The surface that the binder covered was a mix of helices, loops and short stretches of strand, with aromatic and aliphatic side chains scattered among charged ones. It belonged to a methyltransferase domain-containing protein from Paenalcaligenes hominis. Nothing was tested at the bench; every structure and every effect on binding came from a model's predictions.

Target sequence: MTDFDALYRQHSDPWQIRSSWYERRKRELLLACLPKEHYRKTLELGCGTGEMTAQLAQRSTTVHAVDLSPIALQRCHQHLKAMGIHNVHTSCVRVPEVWPINEPCEFDLLVVSEFAYYLEDTEIDGFIEGCQRALETGGDWLMCHYLPSFHDRRQDTQWLHQRITDTLNKEPIVTHSDEAFLLNIWRQTD

Starting binder sequence: AEEFYERLREMREAMEAGDAERFDELKDEALELLREIAEEIDHPPYIRRLLFELEGIYEEAKEAAQ

The predicted pose of the binder on its target:
């Protein structure tokens, strides 16, 4: 009945997810690309097990981390506790269906990594509007997504990121693109 | 990835039928398929999402056993 517990006891990272070159490289590059050393309030959509969350917490006064998976968030809490991190709040909701935002313009950093390519065509406009509402003037919107095709992807990554540029009518202030992933940062000016 | 999702569907059916032995067999098959996917594509966040879906069904089965 607890085969998953046994599996994780034998191999702390049995799928090499946390230690993978893709994940390590992406995290380091993402953090280096952030143009401000410190942010007041960060919203992270699709936080998973909290590896990026832990790093964002060191660059933020507070972090609000969101994921639809209760299992992911359970692992996230364990990870953050083990690292002594106390400035993270979580919500278990499915964005863009439900937004864990109390007030508009609450955040000065929005991080969307490995999440938005799952959205259906009908969800994209609502996703963009929700992101724009959450972010304050002068805030930074970071998106970072895997480029190659895979079975469950609903949105092409290049197309997805271009939709943000077109909707904002503004070029990103940071761009990184290689064979593995695309990263853009847009700055909200209004 | 289609075979993986088919195993998850079959796991839900076995859970509803109370067939614990079949459920465990299907879980092991799903885990093996996930390992194969992980060898074919270097996309750890995707592998993690698939694993969470499998673990979710397992948690549902534990709750249903009451």
């Amino acid at each position: 009945m607890t085969d998953f517990d046994a599996l994780y006891r034998q191999h702390s990272d049995p799928w090499q997810i946390r230690s993978s070159w893709y994940e390590r490289r992406k995290r380091e590059l993402l953090l280096a690309c952030l143009p401000k050393e410190h942010y007041r309030k960060t919203l992270e959509l699709g936080c998973g097990t909290g590896e990026m969350t832990a790093q964002l917490a060191q660059r933020s006064t507070t972090v609000h981390a969101v994921d639809l998976s209760p299992i992911a968030l359970q692992r996230c809490h364990q990870h953050l506790k083990a690292m002594g991190i106390h400035n993270v709040h979580t919500s278990c909701v499915r964005v863009p269906e439900v937004w864990p935002i109390n007030e508009p313009c609450e955040f000065d950093l929005l991080v969307v990594s490995e999440f938005a390519y799952y959205l259906e065509d009908t969800e994209i406009d609502g996703f963009i509007e929700g992101c724009q509402r959450a972010l304050e003037t002068g805030g930074d919107w970071l998106m970072c997504h895997y480029l190659p095709s895979f079975h469950d992807r609903r949105q092409d990554t290049q197309w997805l990121h271009q939709r943000i540029t077109d909707t904002l009518n503004k070029e990103p202030i940071v761009t990184h693109s290689d064979e593995a992933f695309l990263l853009n940062i847009w700055r909200q000016t209004d | 990835a289609e075979e993986f999702y088919e195993r998850l569907r079959e796991m839900r059916e076995a859970m509803e039928a109370g067939d614990a032995e079949r459920f465990d067999e299907l879980k092991d098959e799903a885990l093996e398929l996930l390992r194969e996917i992980a060898e074919e594509i270097d996309h750890p966040p995707y592998i993690r999402r698939l694993l969470f879906e499998l673990e979710g069904i397992y948690e549902e089965a534990k709750e249903a056993a009451q």

The binder, a 66-residue minibinder with three helices, met the target mainly through its third helix and the loop before it. Each mutant was built on the working design, the best one up to that point, and compared with it. All replacements were in the binder.

The first mutant was P44R/Y46L. At the start of the third helix, P44 had rested against target I17, S20, Y22 and E23, while Y46 lay on target F150 and hydrogen-bonded to D152. Against the target, this mutant was predicted to perform far worse than the working design. The model could not place it reliably. Losing either the compact proline or the hydrogen-bonding ring could have been responsible.

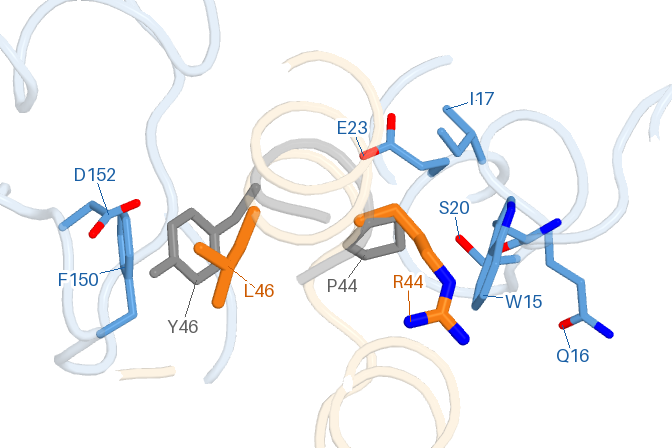
P44R/Y46L near target I17, S20, E23, F150 and D152, with old side chains in gray, new ones in orange and target residues in blue. Each close-up shows one of several predicted models, with close polar atoms joined by dashes; the description keeps to bonds found in a majority of the models.

Y58K changed a tyrosine late in the third helix that had leaned on target M1 and F4. The replacement greatly weakened predicted binding. No trustworthy arrangement of the complex emerged, perhaps because a flexible, charged lysine was a poor substitute for a broad ring on this hydrophobic patch.

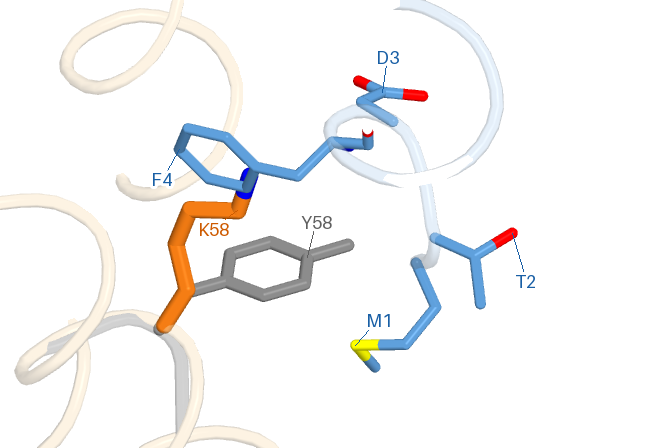
Y58K laid onto the earlier design's pose, beside target M1, T2, D3 and F4.

In D24S/P45S, the second-helix D24 had made no lasting contact, while P45 had sat against target Y22, E23 and E114. In the computational screen, the pair was predicted to strengthen binding, and it entered the working design. S24 stayed clear of the target, but S45 hydrogen-bonded to target E23, and binder R48 gained a salt bridge to target D13. A small hydroxyl plausibly suited this acidic spot, although neither replacement was tested alone.

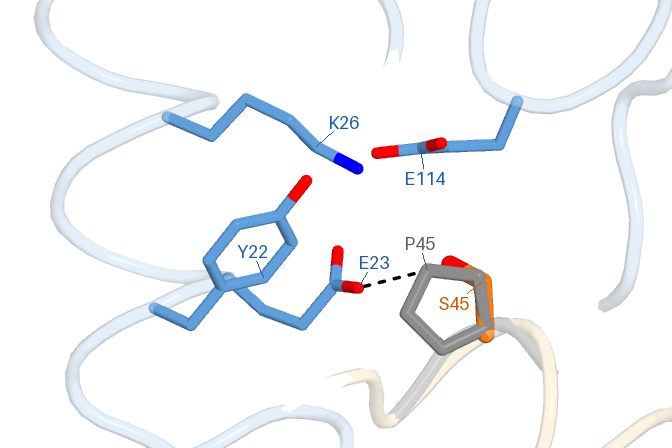
P45S among target Y22, E23, K26 and E114.

E55R/Y58F altered neighboring turns of the third helix. E55 had lain against target F4, Y8 and I71 and formed a salt bridge with R75, and Y58 had covered target F4. By the model's estimate, the pair strongly disfavored complex formation. Its position on the target was uncertain. An arginine facing target R75 could have turned attraction into repulsion, but the lost tyrosine hydroxyl may also have mattered.

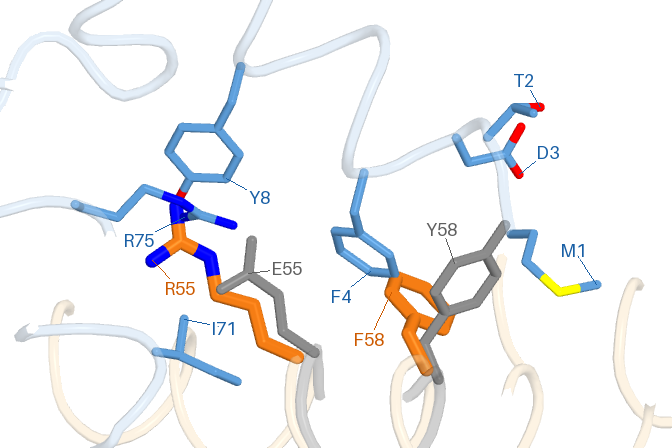
E55R/Y58F laid onto the earlier design's pose, near target F4, Y8, I71 and R75.

H43F replaced the loop histidine that had hydrogen-bonded to target Y117 and nestled against Y146 and F150. In simulations of the complex, this mutant was predicted to bind less favorably than the working design. F43 kept the aromatic neighbors and reached target Y22 and E114, but it could not form the hydrogen bond, and binder R35, I41 and P44 each gave up some packing. The site seemed to need a polar group as well as a ring.

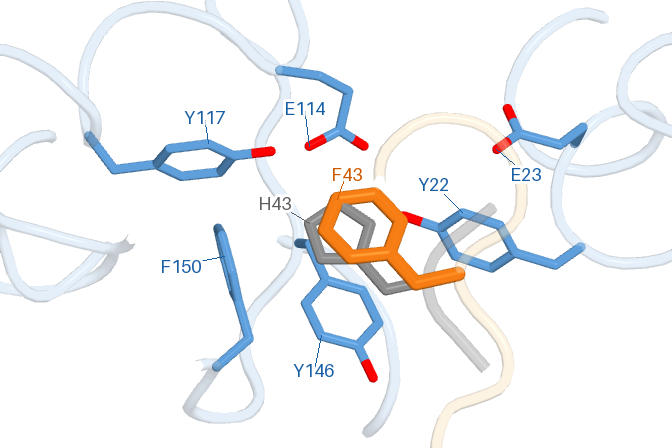
H43F among target Y22, E114, Y117, Y146 and F150.

H43F/P44A changed that histidine together with the proline beside it, which had touched target I17, Y22 and E23. According to the prediction, the pair made the binder worse at holding the target. F43 again lacked the bond to Y117, and the smaller A44 reached only I17. Since H43F alone had also fallen short, the alanine's share was unclear.

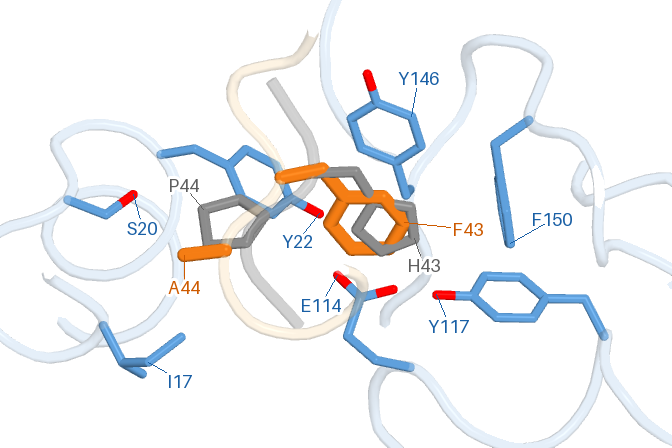
H43F/P44A near target I17, Y22, Y117, Y146 and F150.

G56D added a side chain in the middle of the third helix, where glycine had only grazed target I71. This mutant was predicted to outperform the working design and took its place. D56 lay against I71 and hydrogen-bonded to target S69 and the I71 backbone, while binder S45 gained a bond to target K26. The short carboxylate probably helped by accepting hydrogen bonds at the start of a target helix, where backbone amides often lack partners.

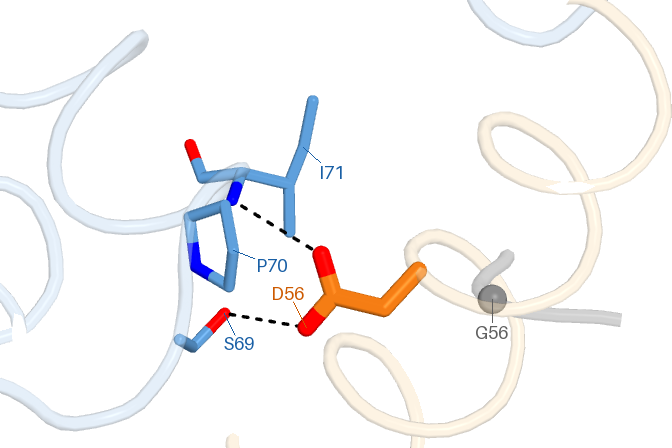
G56D beside target S69, P70 and I71.

S45R/L51Y enlarged two third-helix residues. S45 had hydrogen-bonded to target E23 and K26, and L51 had rested on target W15. The pair sharply weakened modelled binding. R45 reached the backbone of target G46 and S113 but brought its positive charge close to K26. Y51 stayed on W15, while binder K27 and L31 came away from target F4. Charge repulsion or the added bulk of either residue may have unsettled the fit.

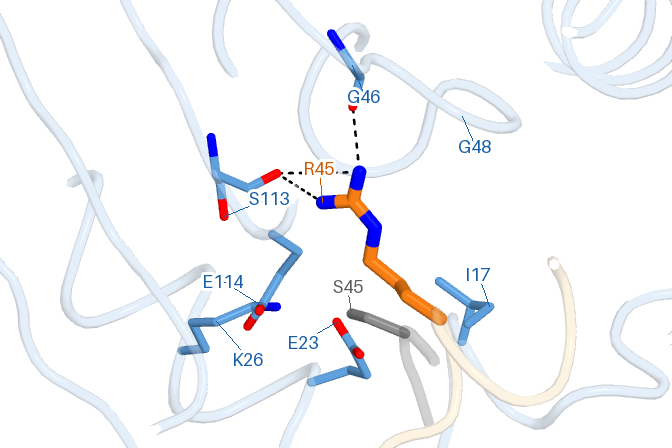
S45R among target E23, K26, G46, S113 and E114.

Y46H/F52L/E59A ran along the third helix. Y46 had engaged target F150 and D152, F52 had spread over target G48, T49, S69, I71 and A72, and E59 had sat near the like-charged target D5. The screen predicted stronger binding, and all three replacements were carried forward. H46 kept the tyrosine's partners and added a hydrogen bond to target Y118, L52 touched just I71 and A72, and A59 settled against I71. The new bond and the relief of repulsion were both plausible gains, but their effects could not be separated.

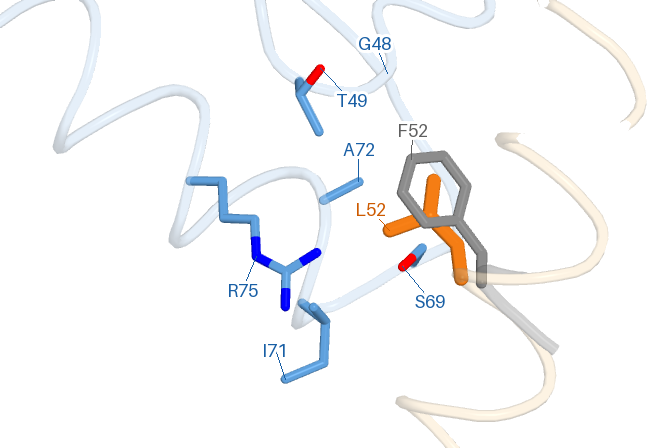
F52L near target G48, T49, S69, I71 and A72.

H43D/I47N/Y58V changed the histidine bonded to target Y117, an isoleucine lying on target W15 and I17, and the tyrosine over target F4. The calculations suggested that this set strongly disfavored complex formation. D43 lost Y117 and F150 and sat near the negative charge of target E23, N47 kept only W15, and V58 still touched F4. Repulsion and reduced hydrophobic cover may both have contributed.

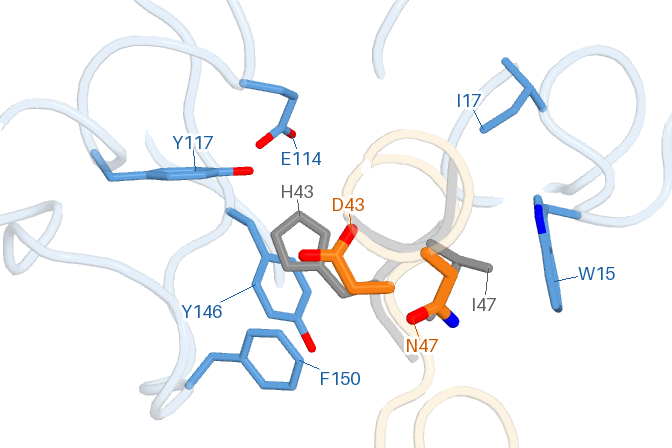
H43D and I47N near target W15, I17, Y117, Y146 and F150.

Y5F/R35E/E55H made a change in each helix. Y5 had touched target D152, R35 had lain on target W15, and E55 had packed on target F4, Y8 and I71 while bonding to Y8 and R75. In simulations, the mutant was predicted to bind about as favorably as the working design, which was retained. F5 only brushed D152, E35 hydrogen-bonded to W15, and H55 kept the packing without the polar bonds. The salt bridge to R75 thus appeared dispensable here, though gains elsewhere, including one between binder R48 and target E23, may have masked its loss.

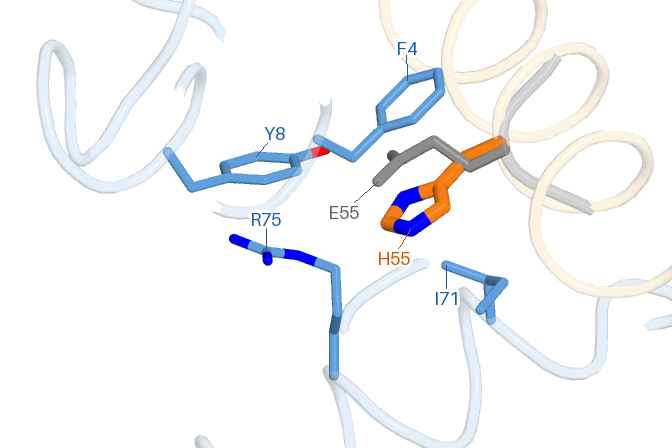
E55H among target F4, Y8, I71 and R75.

I41W put a large ring in the loop, where the isoleucine by then had no persistent contact with the target. According to the prediction, it left the binder worse at holding the target. W41 merely skimmed target H151 and D152, and binder L51 picked up target P14. These contacts did not explain the decline.

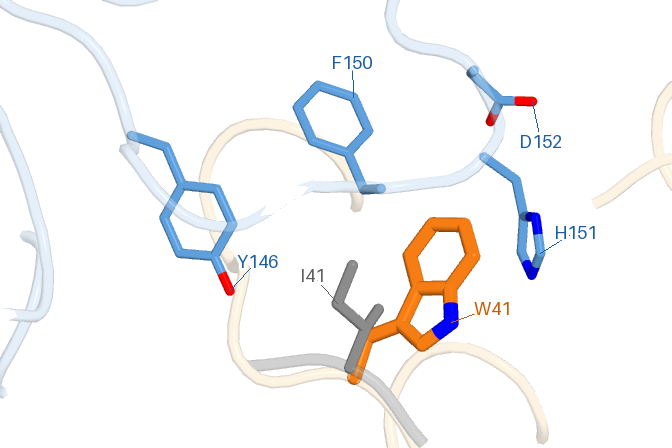
I41W near target Y146, F150, H151 and D152.

In E2M/L52V, the first-helix E2 had grazed target H151, and L52 had rested on target I71 and A72. The mutant's computed performance fell below that of the working design. M2 found no regular partner, and V52 kept both of the leucine's. Valine's shorter reach and poorer fit to a helix were possible causes, but the contacts did not show which replacement was at fault.

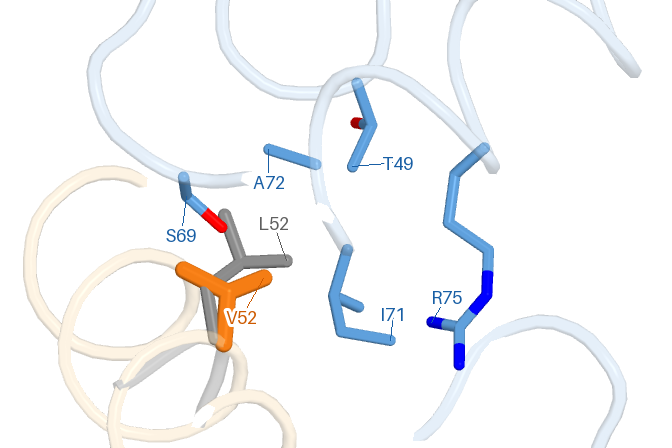
L52V near target T49, S69, I71 and A72.

K27T shortened a second-helix lysine that had formed a salt bridge with target D3 and lain against F4. It left predicted binding essentially unchanged and was not kept. T27 still touched F4 without the salt bridge, suggesting that this charge pair contributed little.

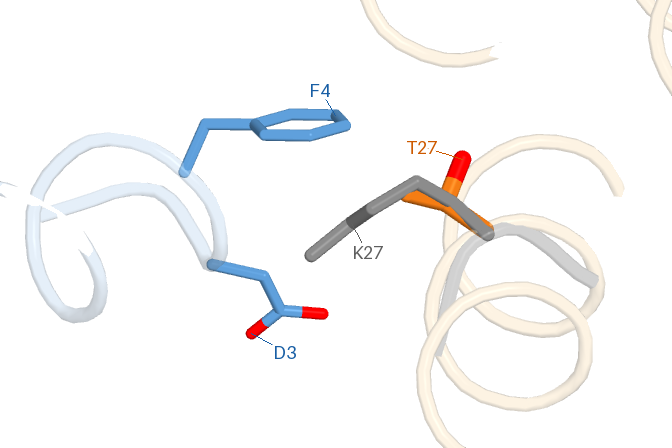
K27T beside target D3 and F4.

L31M/R49D/L52I changed a second-helix leucine that had just reached target L7, an arginine that had paired with target D67 and lain on Y118, and the leucine on target I71 and A72. The screen predicted much weaker binding. M31 reached F4, D49 hydrogen-bonded to Y118 but lost the salt bridge, and I52 kept only A72. Reversing the charge near D67 was a plausible cause, as was poorer packing at binder position 52.

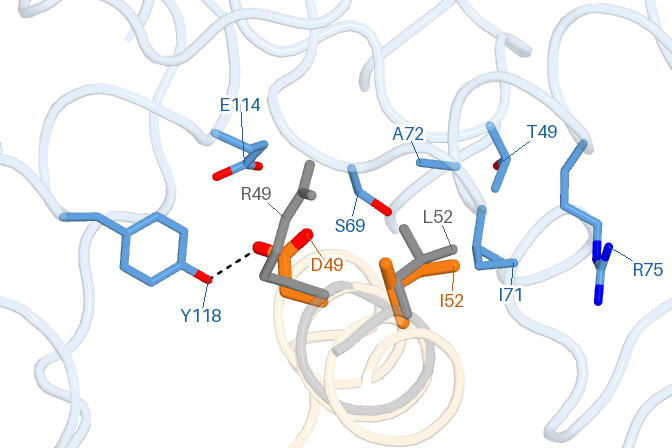
L52I and R49D near target I71, A72, E114 and Y118.

H43F/R49K replaced the histidine bonded to target Y117 and the arginine paired with target D67. By the model's estimate, the combination heavily disfavored complex formation. F43 touched Y117 without bonding, and K49 stayed on target Y118 but missed D67 despite its positive charge. The drop exceeded that of H43F on an earlier working design, hinting that arginine's reach and shape mattered.

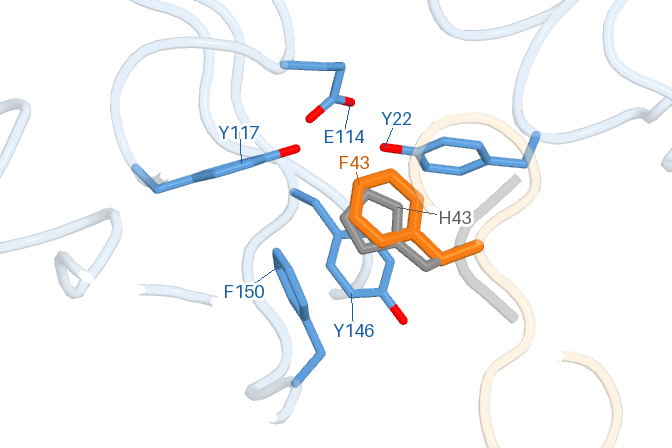
H43F among target Y22, E114, Y117, Y146 and F150.

P44M/R49N changed the proline seated against target I17, S20, Y22 and E23, along with the arginine that bridged to target D67. In simulations, this mutant was predicted to bind far less favorably than the working design. M44 retained only S20, and N49 hydrogen-bonded to target Y118 but made no salt bridge. Either the lost packing or the lost charge could have accounted for the result.

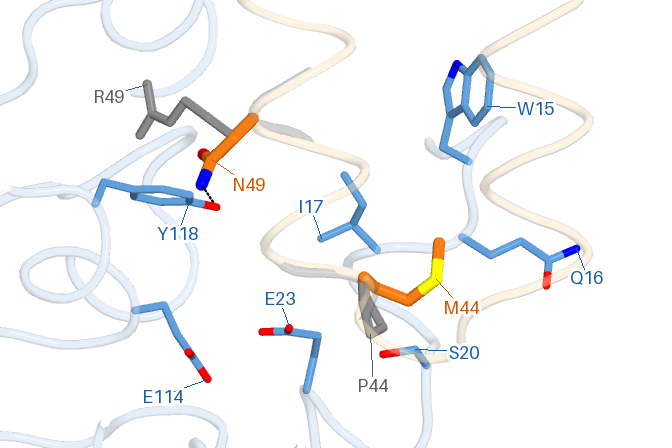
P44M/R49N near target I17, S20, E23 and Y118.

In E2D/K27R/K62V, E2 had been at the fringe of target H151, K27 had engaged target D3 and F4, and K62, late in the third helix, had lacked a stable partner. According to the prediction, the binder became no better or worse at holding the target, so the working design stood. D2 hydrogen-bonded to H151, R27 kept F4 but not the salt bridge, and V62 stayed out of contact. These peripheral changes seemed either to matter little or to cancel out.

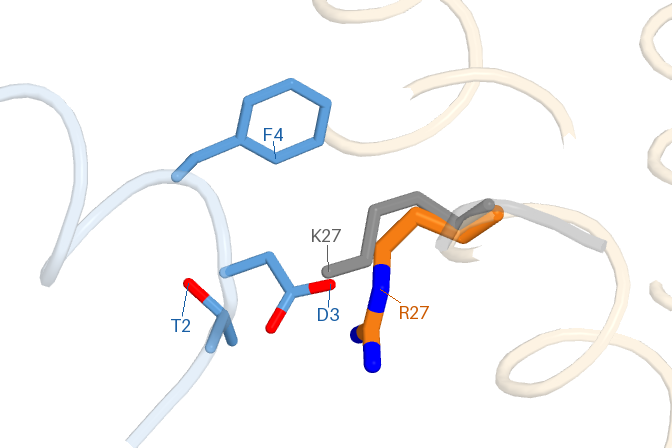
K27R beside target T2, D3 and F4.

The best design overall carried D24S/P45S/Y46H/F52L/G56D/E59A. It was predicted to bind far better than the starting binder, with a confidently modelled interface.

Final binder sequence: AEEFYERLREMREAMEAGDAERFSELKDEALELLREIAEEIDHPSHIRRLLLELEDIYAEAKEAAQ

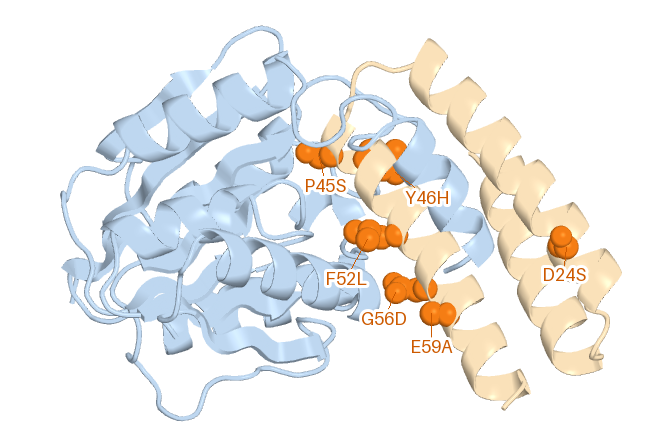
The whole final complex, with the target in pale blue, the binder in pale orange and side chains that differ from the start as orange spheres.

The predictions favored an interface carried by the third helix and its preceding loop. At its near end, the preferred binder residues were a hydrogen-bonding histidine at 43 for target Y117, a compact proline at 44, a small serine at 45 for target E23 and K26, a polar ring at 46 for target Y118 and D152, and arginine at 49 for target D67. Farther along, they were hydrophobic residues at 47 and 51 for target W15, I17 and F4, leucine at 52 and alanine at 59 against target I71, and tyrosine at 58 over target F4. Aspartate at 56, bonding to target S69 and the I71 backbone, was the only replacement shown to help on its own. Binder position 27 tolerated change, and 55 accepted histidine in one combination.

The predictions argued against phenylalanine at binder position 43, tryptophan at 41 and lysine at 58. With less certainty, because the replacements came in groups, they also discouraged giving up P44 or R49, putting valine or isoleucine at 52, and placing like charges near target E23, K26, D67 or R75.